# A minibinder interface on a Streptomyces ArsR-type protein

The starting design was an 87-residue helical minibinder that laid its third helix across the target, an HTH arsR-type domain-containing protein from an unclassified Streptomyces.

Starting design: MKEKYRELAEKIKKVKPTPESLRKLKNMVREIKEEAKEEGASEEEIRILSILEVALSFLLTEEDEISSDAFEFVISGMESGVEKLLQ

Target, possibly a single domain of the protein: MMVASLLADSSRVRILYKLLDGNAYSASELALAAGTAASTASTHLSKLVAGGLLHVEPRGRHRFYRLAQPEIADFLDWASAIVDESRIPVPS

Predicted starting complex, target first:
């Protein structure tokens, strides 16, 4: 269950999963999805933007975030498919 | 392009779980992707290279501490991805 552990344990991965809907979300909405304090989420979002994983869209005084490119969704789907198909059938 | 993909495969095998090593590899992937675009590589080749770049970007967001589980998973996936490029 390496992919599930990777995806479940990381606040940044939880942020990426929330954004798979194709919608843009505010920092506070993403903090709730990640299960982190607002300041921690803000740090994660800054790193994800700087790393090219997120695009920030200012709307007035608020910032909204969405995935920077569709290949991020492909990466997450590909990682999930590998776990489901090749590694999971051997629980013990 | 096959020579470049072969070089990439070798670098993936040697990569270390450090930001310096990961940034170096990410830069190599980006350069190979740009060259592949100029050479008219298929959409599938470009997609694979983009996924490799995204995977490394994800690891680099863990800059302070890179999880060994995340590193091993990503590297295994990259090896599989570059194998497809070499076909």
């Amino acid at each position: 269950m390496m992919v599930a552990s990777l995806l479940a344990d990381s606040s940044r991965v939880r942020i990426l999963y929330k954004l798979l809907d194709g919608n843009a979300y505010s920092a506070s909405e993403l903090a709730l999805a990640a299960g982190t304090a607002a300041s921690t989420a803000s740090t994660h979002l800054s790193k994800l933007v700087a790393g090219g994983l997120l695009h920030v869209e200012p709307r007035g005084r608020h910032r909204f975030y969405r995935l920077a490119q569709p290949e991020i969704a492909d990466f997450l789907d590909w990682a999930s498919a590998i776990v489901d198909e090749s590694r999971i059938p051997v629980p013990s | 392009m096959k020579e470049k993909y072969r070089e990439l495969a070798e670098k993936i095998k040697k990569v270390k779980p450090t930001p310096e090593s990961l940034r170096k590899l990410k830069n190599m992937v980006r350069e190979i992707k740009e060259e592949a675009k100029e050479e008219g590589a298929s959409e599938e080749e470009i997609r694979i290279l983009s996924i490799l770049e995204v995977a490394l970007s994800f690891l680099l967001t863990e800059e302070d501490e890179i999880s060994s589980d995340a590193f091993e998973f990503v590297i295994s996936g990259m090896e599989s991805g570059v194998e497809k490029l070499l076909q």

Every structure and binding outcome here came from computational prediction, not measurement.

The binder's Ile51, Val54 and Ala55 gathered around the target's Phe75, while its Phe58 met the target's Val13, Leu16 and Leu53. Salt bridges flanked this hydrophobic middle, joining the binder's Arg47, Glu62 and Asp64 to the target's Asp74, Arg12 and Lys47, respectively.

Each variant carried substitutions in the binder and was compared with its parent, the best design up to that point.

## The faces of helices 3 and 4

We began with tyrosine in place of Ser80, a helix 4 residue with no steady target contact. The predicted affinity was essentially unaltered, so the parent stayed. The ring reached the target's Trp78, but the binder's Glu62 lost its packing against the target's Arg12, perhaps offsetting the gain.

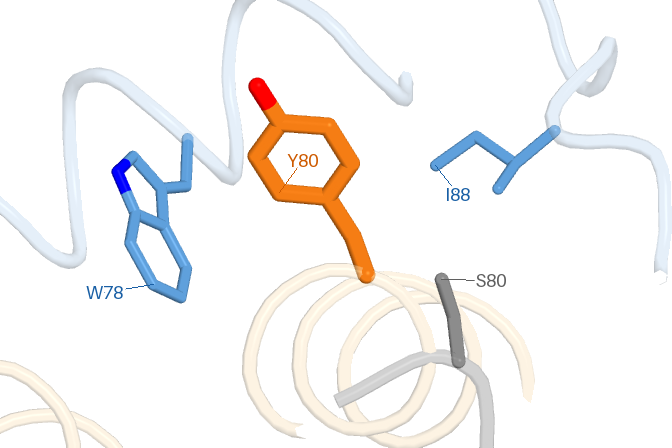
Tyrosine (orange) in place of Ser80 (gray), with the target's Trp78 and Ile88 (blue). Dashes in these pictures mark polar contacts in a single prediction; the text goes by what most predictions agree on, which may be fewer bonds.

Next came tyrosine in place of Phe58, in that hydrophobic middle, and isoleucine in place of Thr61, which touched the target's Arg12 and Lys47. On this prediction, the pair would make binding far stronger, and it became the parent. Tyr58 hydrogen-bonded to the backbone of the target's Leu7 and reached its Arg12 and Phe75, while Ile61 met its Arg12 and Leu48. Both the hydrogen bond and the added nonpolar surface may have helped.

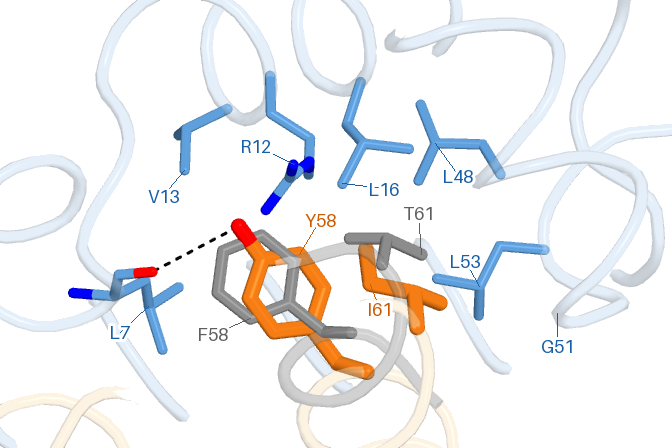
Tyrosine in place of Phe58 and isoleucine in place of Thr61, with the target's Leu7, Arg12 and Leu48.

Then came phenylalanine in place of Glu62, which now formed salt bridges with the target's Arg12 and Lys47. Introduced into the binder, it compromised the predicted affinity. The ring lay against both residues and the target's Leu48, apparently too little compensation for the lost charge pairs in this parent.

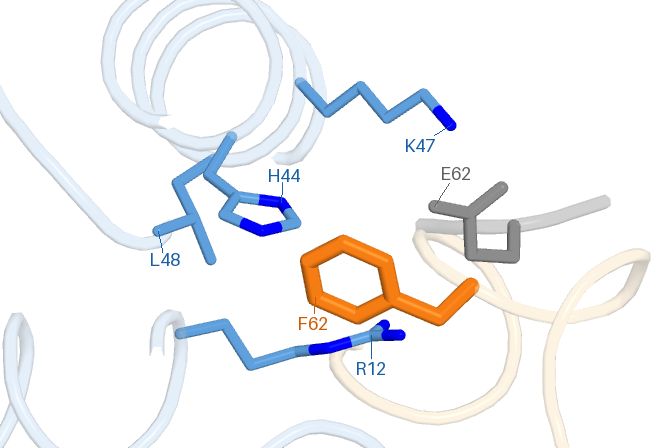
Phenylalanine in place of Glu62, with the target's Arg12, Lys47 and Leu48.

Another variant put tyrosine in place of Val54, which touched the target's Glu71, Ile72 and Phe75, and leucine in place of Ile61, which touched its Arg12 and Leu48. Predicted affinity was severely compromised. The binder could no longer be placed reliably, possibly because tyrosine was too bulky for the valine's site.

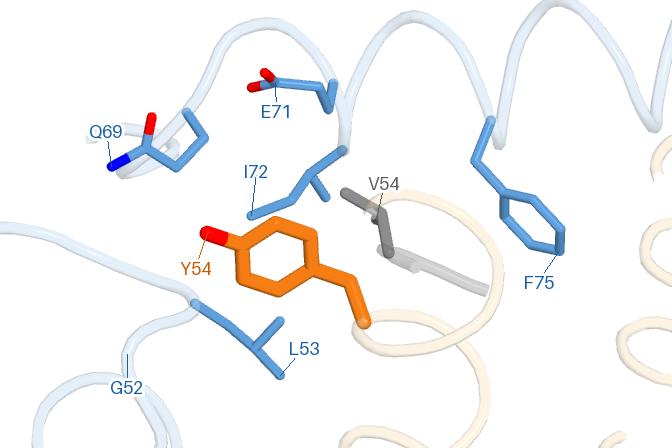
Tyrosine in place of Val54, with the target's Glu71, Ile72 and Phe75.

What about phenylalanine in place of the hydrogen-bonding Tyr58, with leucine in place of Phe73, which spanned a target patch including Leu6, Leu7 and Ile82? Binding was predicted to be weaker. Phe58 lost the hydrogen bond and the target's Arg12 and Leu16, while Leu73 kept only the target's Ile82. Either loss could have mattered.

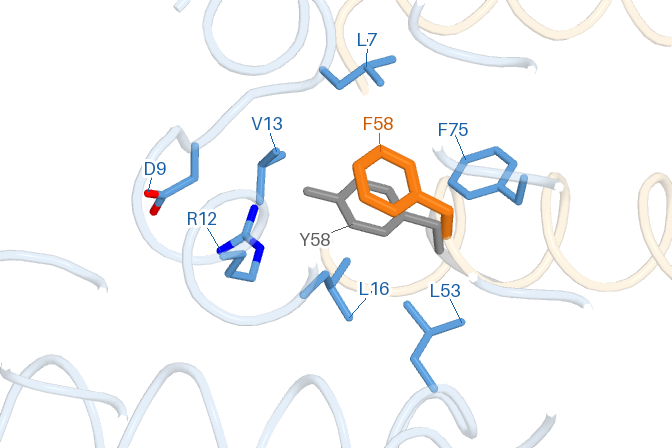
Phenylalanine in place of Tyr58, with the target's Leu7, Arg12 and Leu16.

We then saw threonine in place of Ile51, which touched the target's Asp74, Phe75 and Trp78, phenylalanine in place of the salt-bridging Glu62, and glutamate in place of Phe73 on its hydrophobic patch. Together they improved the modelled affinity, and all three were carried forward. Thr51 kept the same partners, Phe62 covered the target's Arg12, Lys47 and Leu48, and Glu73 hydrogen-bonded to its Ser5. Since Phe62 alone had hurt, its companions presumably outweighed it or changed its setting.

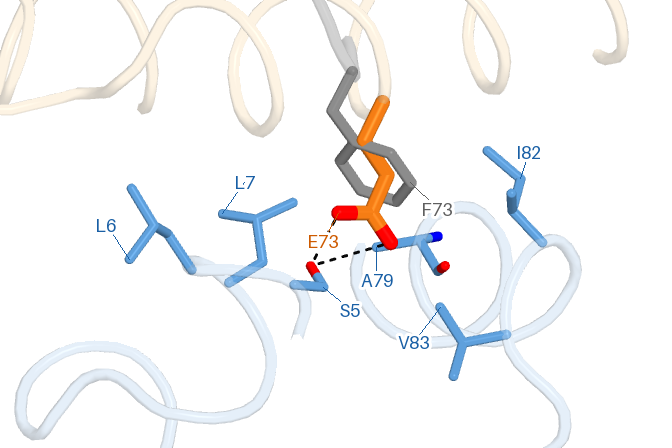
Glutamate in place of Phe73, with the target's Ser5, Leu6 and Leu7.

## The middle of helix 3 and the following loop

The next variant had alanine in place of Val54, nestled among the target's Gln69, Glu71, Ile72 and Phe75, and alanine in place of Glu65, a loop residue paired with its Arg12 and Lys47. Predicted affinity fell sharply. Ala54 retained only the target's Ile72, and Ala65 merely grazed its Ala8. Lost packing and lost salt bridges probably shared the blame.

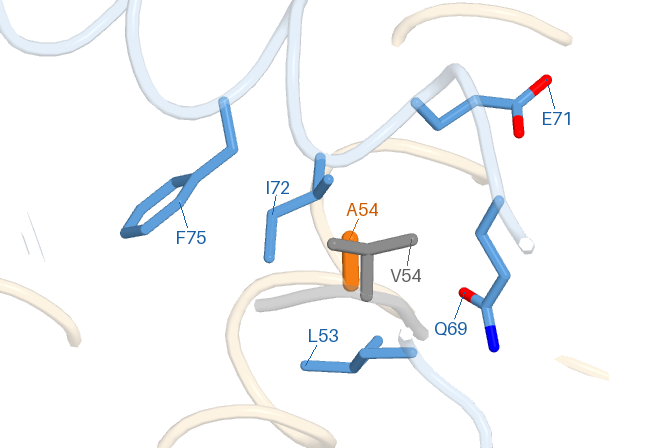
Alanine in place of Val54, with the target's Gln69, Glu71, Ile72 and Phe75.

One residue along came proline in place of Ala55, against the target's Phe75. On this prediction, binding would be far weaker. Proline still touched that ring, but the binder's Tyr58 and Val74 no longer did. Lacking a backbone amide hydrogen, proline likely distorted helix 3.

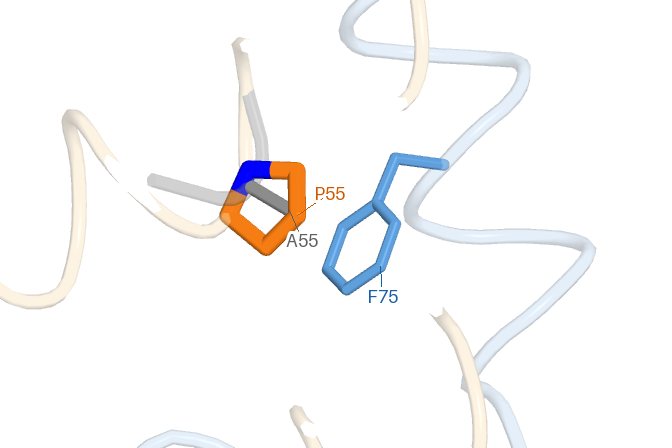
Proline in place of Ala55, with the target's Phe75.

In the loop, arginine in place of the salt-bridging Glu65 came with glutamate in place of Ile66, which brushed the target's Arg12. Helix 4 also received lysine in place of Glu73, the partner of the target's Ser5. These substitutions gave a lower computed affinity. Glu66 paired with the target's Arg12, but Arg65 brought a positive charge beside it, and Lys73 traded the hydrogen bond for contact with the target's Ile82. Repulsion plausibly contributed.

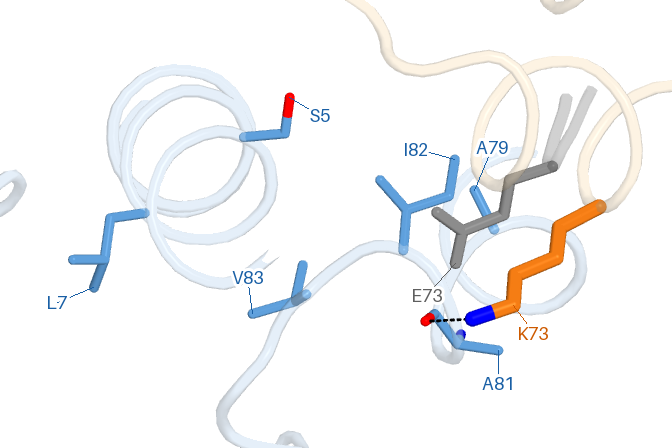
Lysine in place of Glu73, with the target's Ser5 and Ile82.

Next were valine in place of Ala55 and arginine in place of Met78, which touched the target's Phe75 and Trp78, respectively. Predicted affinity was greatly compromised. Arg78 kept its contact, but Val55 scarcely reached its partner, and the binder's Thr51 lost both target rings. As with proline, position 55 may have needed a small residue comfortable in a helix.

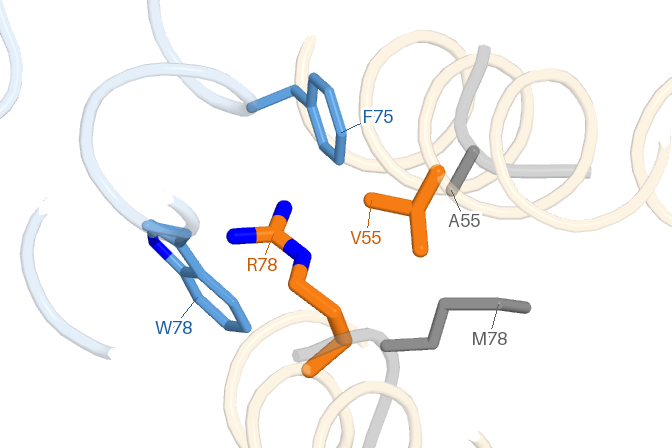
Valine in place of Ala55 and arginine in place of Met78, with the target's Phe75 and Trp78.

Then came aspartate in place of Ser50, beside the target's Glu71, with alanine in place of the closely surrounded Val54 and aspartate in place of the salt-bridging Glu65. Binding was expected to be far weaker, and no dependable arrangement emerged. Without contacts to inspect, we could only suspect acid repelling acid, an underfilled core and a shorter reach from the loop.

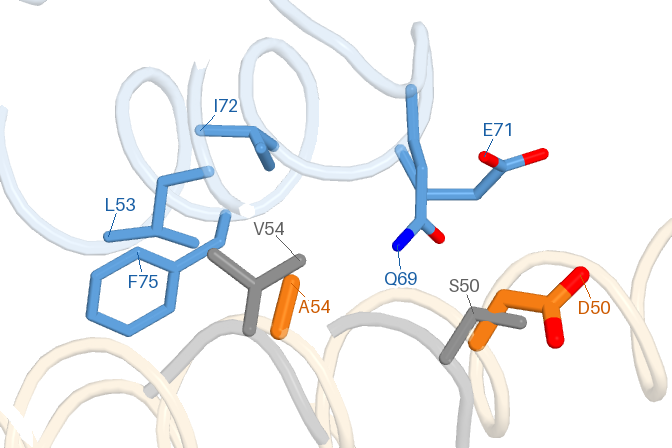
Alanine in place of Val54 and aspartate in place of Ser50, with the target's Glu71, Ile72 and Phe75.

## Helix 4 and the neighbouring core

On helix 4 came threonine in place of Gly77, which skimmed the target's Trp78 and Ile82, and arginine in place of Glu83, which had no steady partner. The pair compromised the modelled affinity. Thr77 settled against both target residues and Arg83 stayed free, so the contacts did not explain the result.

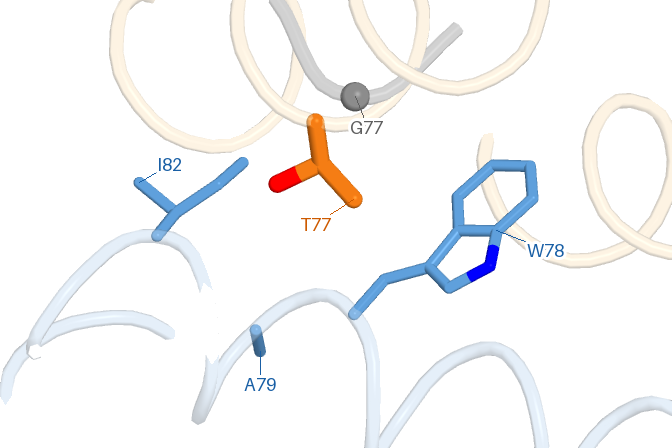
Threonine in place of Gly77, with the target's Trp78, Ala79 and Ile82.

Another variant had valine in place of Tyr58, now hydrogen-bonded to the target's Arg12, and alanine in place of Ser76, which grazed its Ile82. Predicted affinity dropped steeply. Val58 lost the target's Arg12, Val13 and Leu16, Ala76 had no lasting contact, and the binder shifted. Valine was probably too short to fill the ring's space.

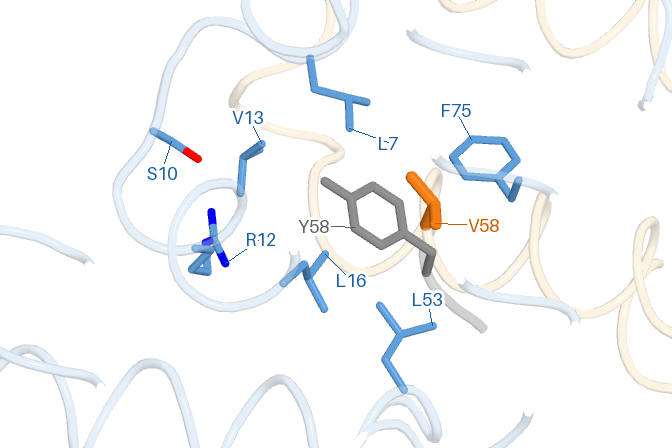
Valine in place of Tyr58, with the target's Arg12, Val13 and Leu16.

Tyrosine in place of Ser80 then returned, the serine still without a partner. On this prediction, it would make binding stronger, and it joined the parent. The ring now touched the target's Ile82 as well as Trp78, and the binder's Ile48 also reached that tryptophan. This broader packing may explain why a previously neutral substitution helped.

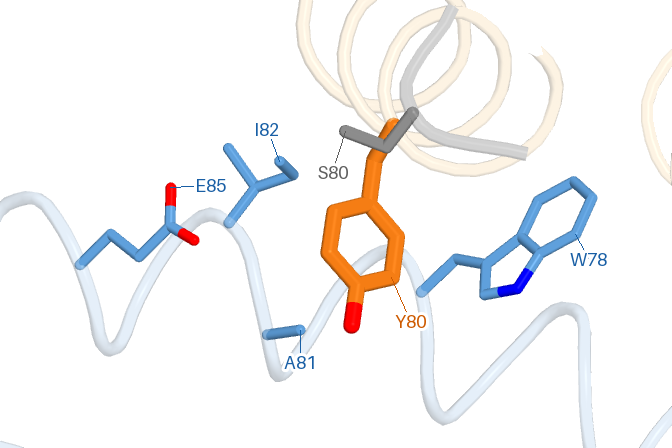
Tyrosine in place of Ser80, with the target's Trp78 and Ile82.

Next came glutamate in place of Ser50, beside the target's Glu71, isoleucine in place of Ala70, near its Leu6, and phenylalanine in place of Val74, against its Leu7 and Phe75. Together they gave a much poorer predicted affinity. The larger hydrophobic residues gained contact, but Glu50 faced a like charge, and the binder's Thr51 lost the target's Asp74 and Phe75. Repulsion or crowding may have loosened helix 3.

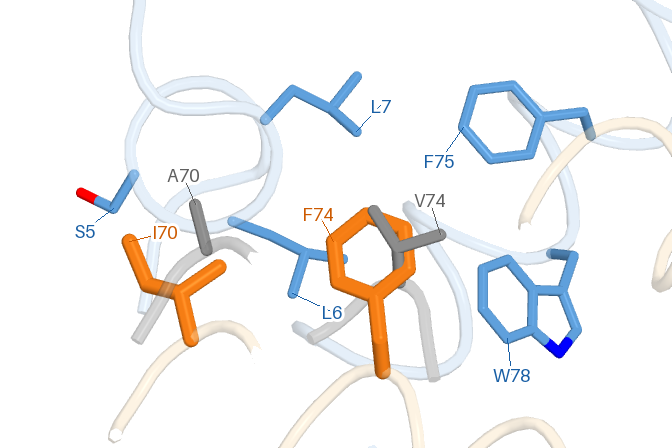
Phenylalanine in place of Val74 and isoleucine in place of Ala70, with the target's Leu6, Leu7 and Phe75.

We then had glutamate in place of Ala70, lightly touching the target's Leu6, and threonine in place of Gly77, lightly touching its Trp78 and Ile82. Predicted affinity improved, and both were carried forward. Glu70 met the target's Leu7 and formed a salt bridge with its Arg12, while Thr77 fitted against its Phe75, Trp78 and Ala79. Charge pairing plausibly helped, although neither substitution was isolated and Thr77 had earlier appeared in a losing variant.

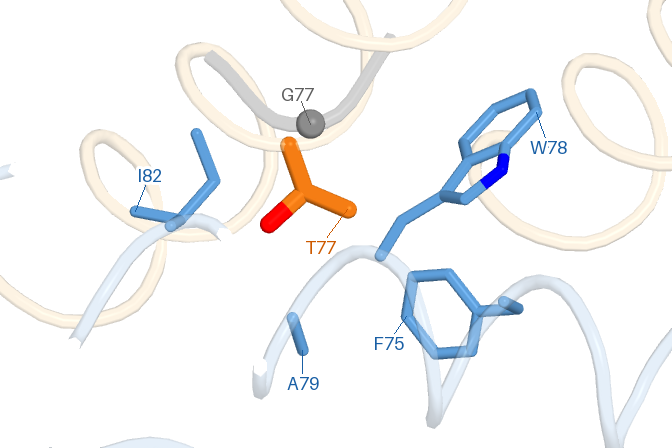
Threonine in place of Gly77, with the target's Phe75, Trp78 and Ala79.

## The hydroxyl side chains of helix 3

Threonine in place of Ser50, beside the target's Glu71, came with glycine in place of Glu3 and arginine in place of Lys33, both outside the interface. On this prediction, binding would be little different, so the parent stayed. Thr50 kept the same partner and the others found none, consistent with an undisturbed interface.

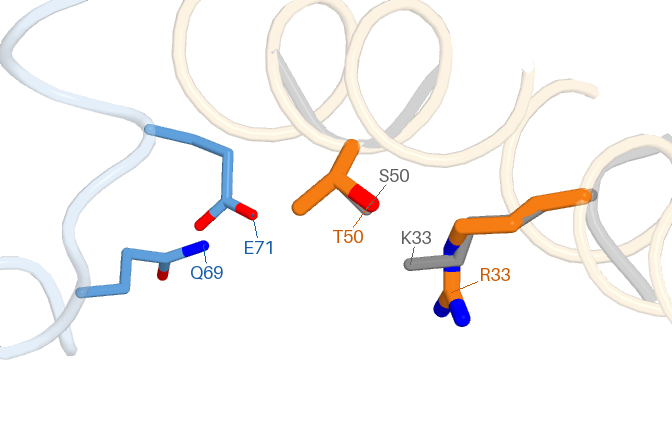
Threonine in place of Ser50 and arginine in place of Lys33, with the target's Gln69 and Glu71.

Then came arginine in place of Thr51, against the target's Asp74, Phe75 and Trp78, with phenylalanine in place of Tyr58 and threonine in place of Glu70, both polar partners of its Arg12. Introduced together, they severely compromised the predicted affinity. The binder shifted, and its Arg51 took over the salt bridge from its Arg47. Phe58 and Thr70 lay around the target's Leu6, neither holding its Arg12, which likely contributed.

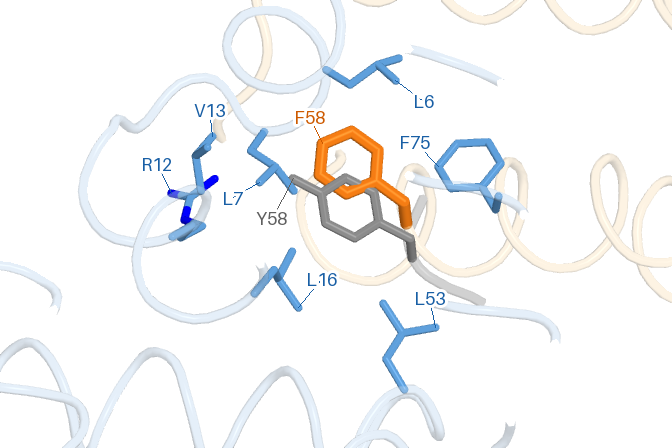
Phenylalanine in place of Tyr58, with the target's Leu6, Leu7 and Arg12.

Another variant combined arginine in place of the noncontacting Lys33, threonine in place of Ser57, against the target's Leu53, and leucine in place of Ser76, grazing its Ile82. Predicted affinity was about unaltered, and the parent stayed. These positions kept their contacts as before, suggesting some tolerance at the edge.

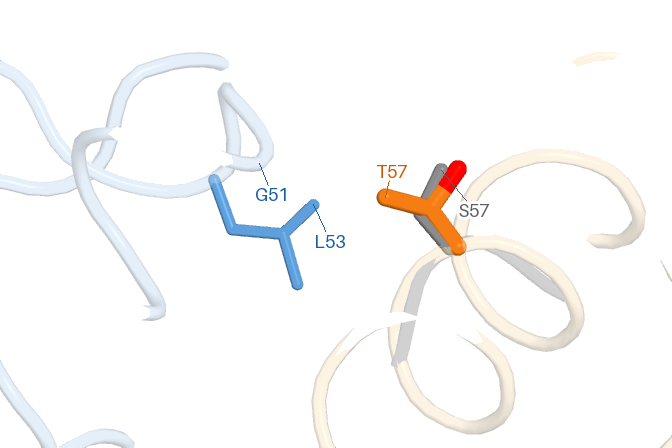
Threonine in place of Ser57, with the target's Gly51 and Leu53.

## The whole interface

The best design carried Thr51, Tyr58, Ile61, Phe62, Glu70, Glu73, Thr77 and Tyr80. Its interface was confidently modelled, and its predicted binding was far better than at the start.

Final design: MKEKYRELAEKIKKVKPTPESLRKLKNMVREIKEEAKEEGASEEEIRILSTLEVALSYLLIFEDEISSDEFEEVISTMEYGVEKLLQ

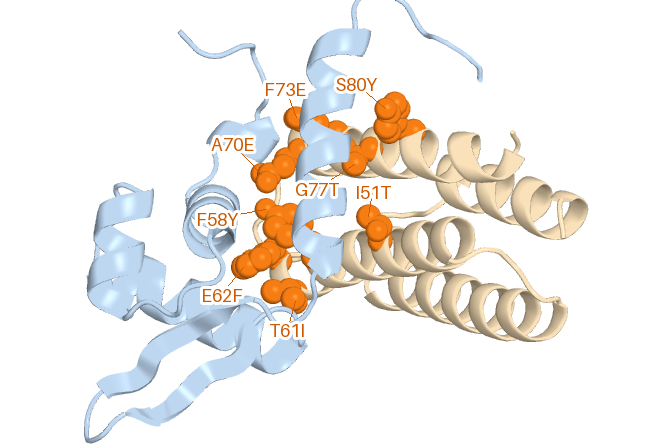
The final complex, with the target pale blue, the binder pale orange and side chains that differ from the start as orange spheres.

So what did this target want? At the centre, the predictions favored tyrosine at binder position 58, offering a ring to the target's Leu7, Val13 and Leu16 and a hydrogen bond to its Arg12. They favored compact Val54 and Ala55 against the target's Phe75, and a nonpolar Ile61 by its Leu48. The binder's Thr51, Thr77 and Tyr80 surrounded the target's Trp78, although Thr77 and Tyr80, like Phe62, accompanied gains only in some settings.

Around that core, the favored design set Glu65 and Glu70 by the target's Arg12, Glu73 by its Ser5 and Arg47 by its Asp74. The predictions argued against proline at binder position 55 and, from combined substitutions, against resizing Val54, enlarging Ala55, replacing Tyr58 or Glu65, and putting an acid at position 50 beside the target's Glu71.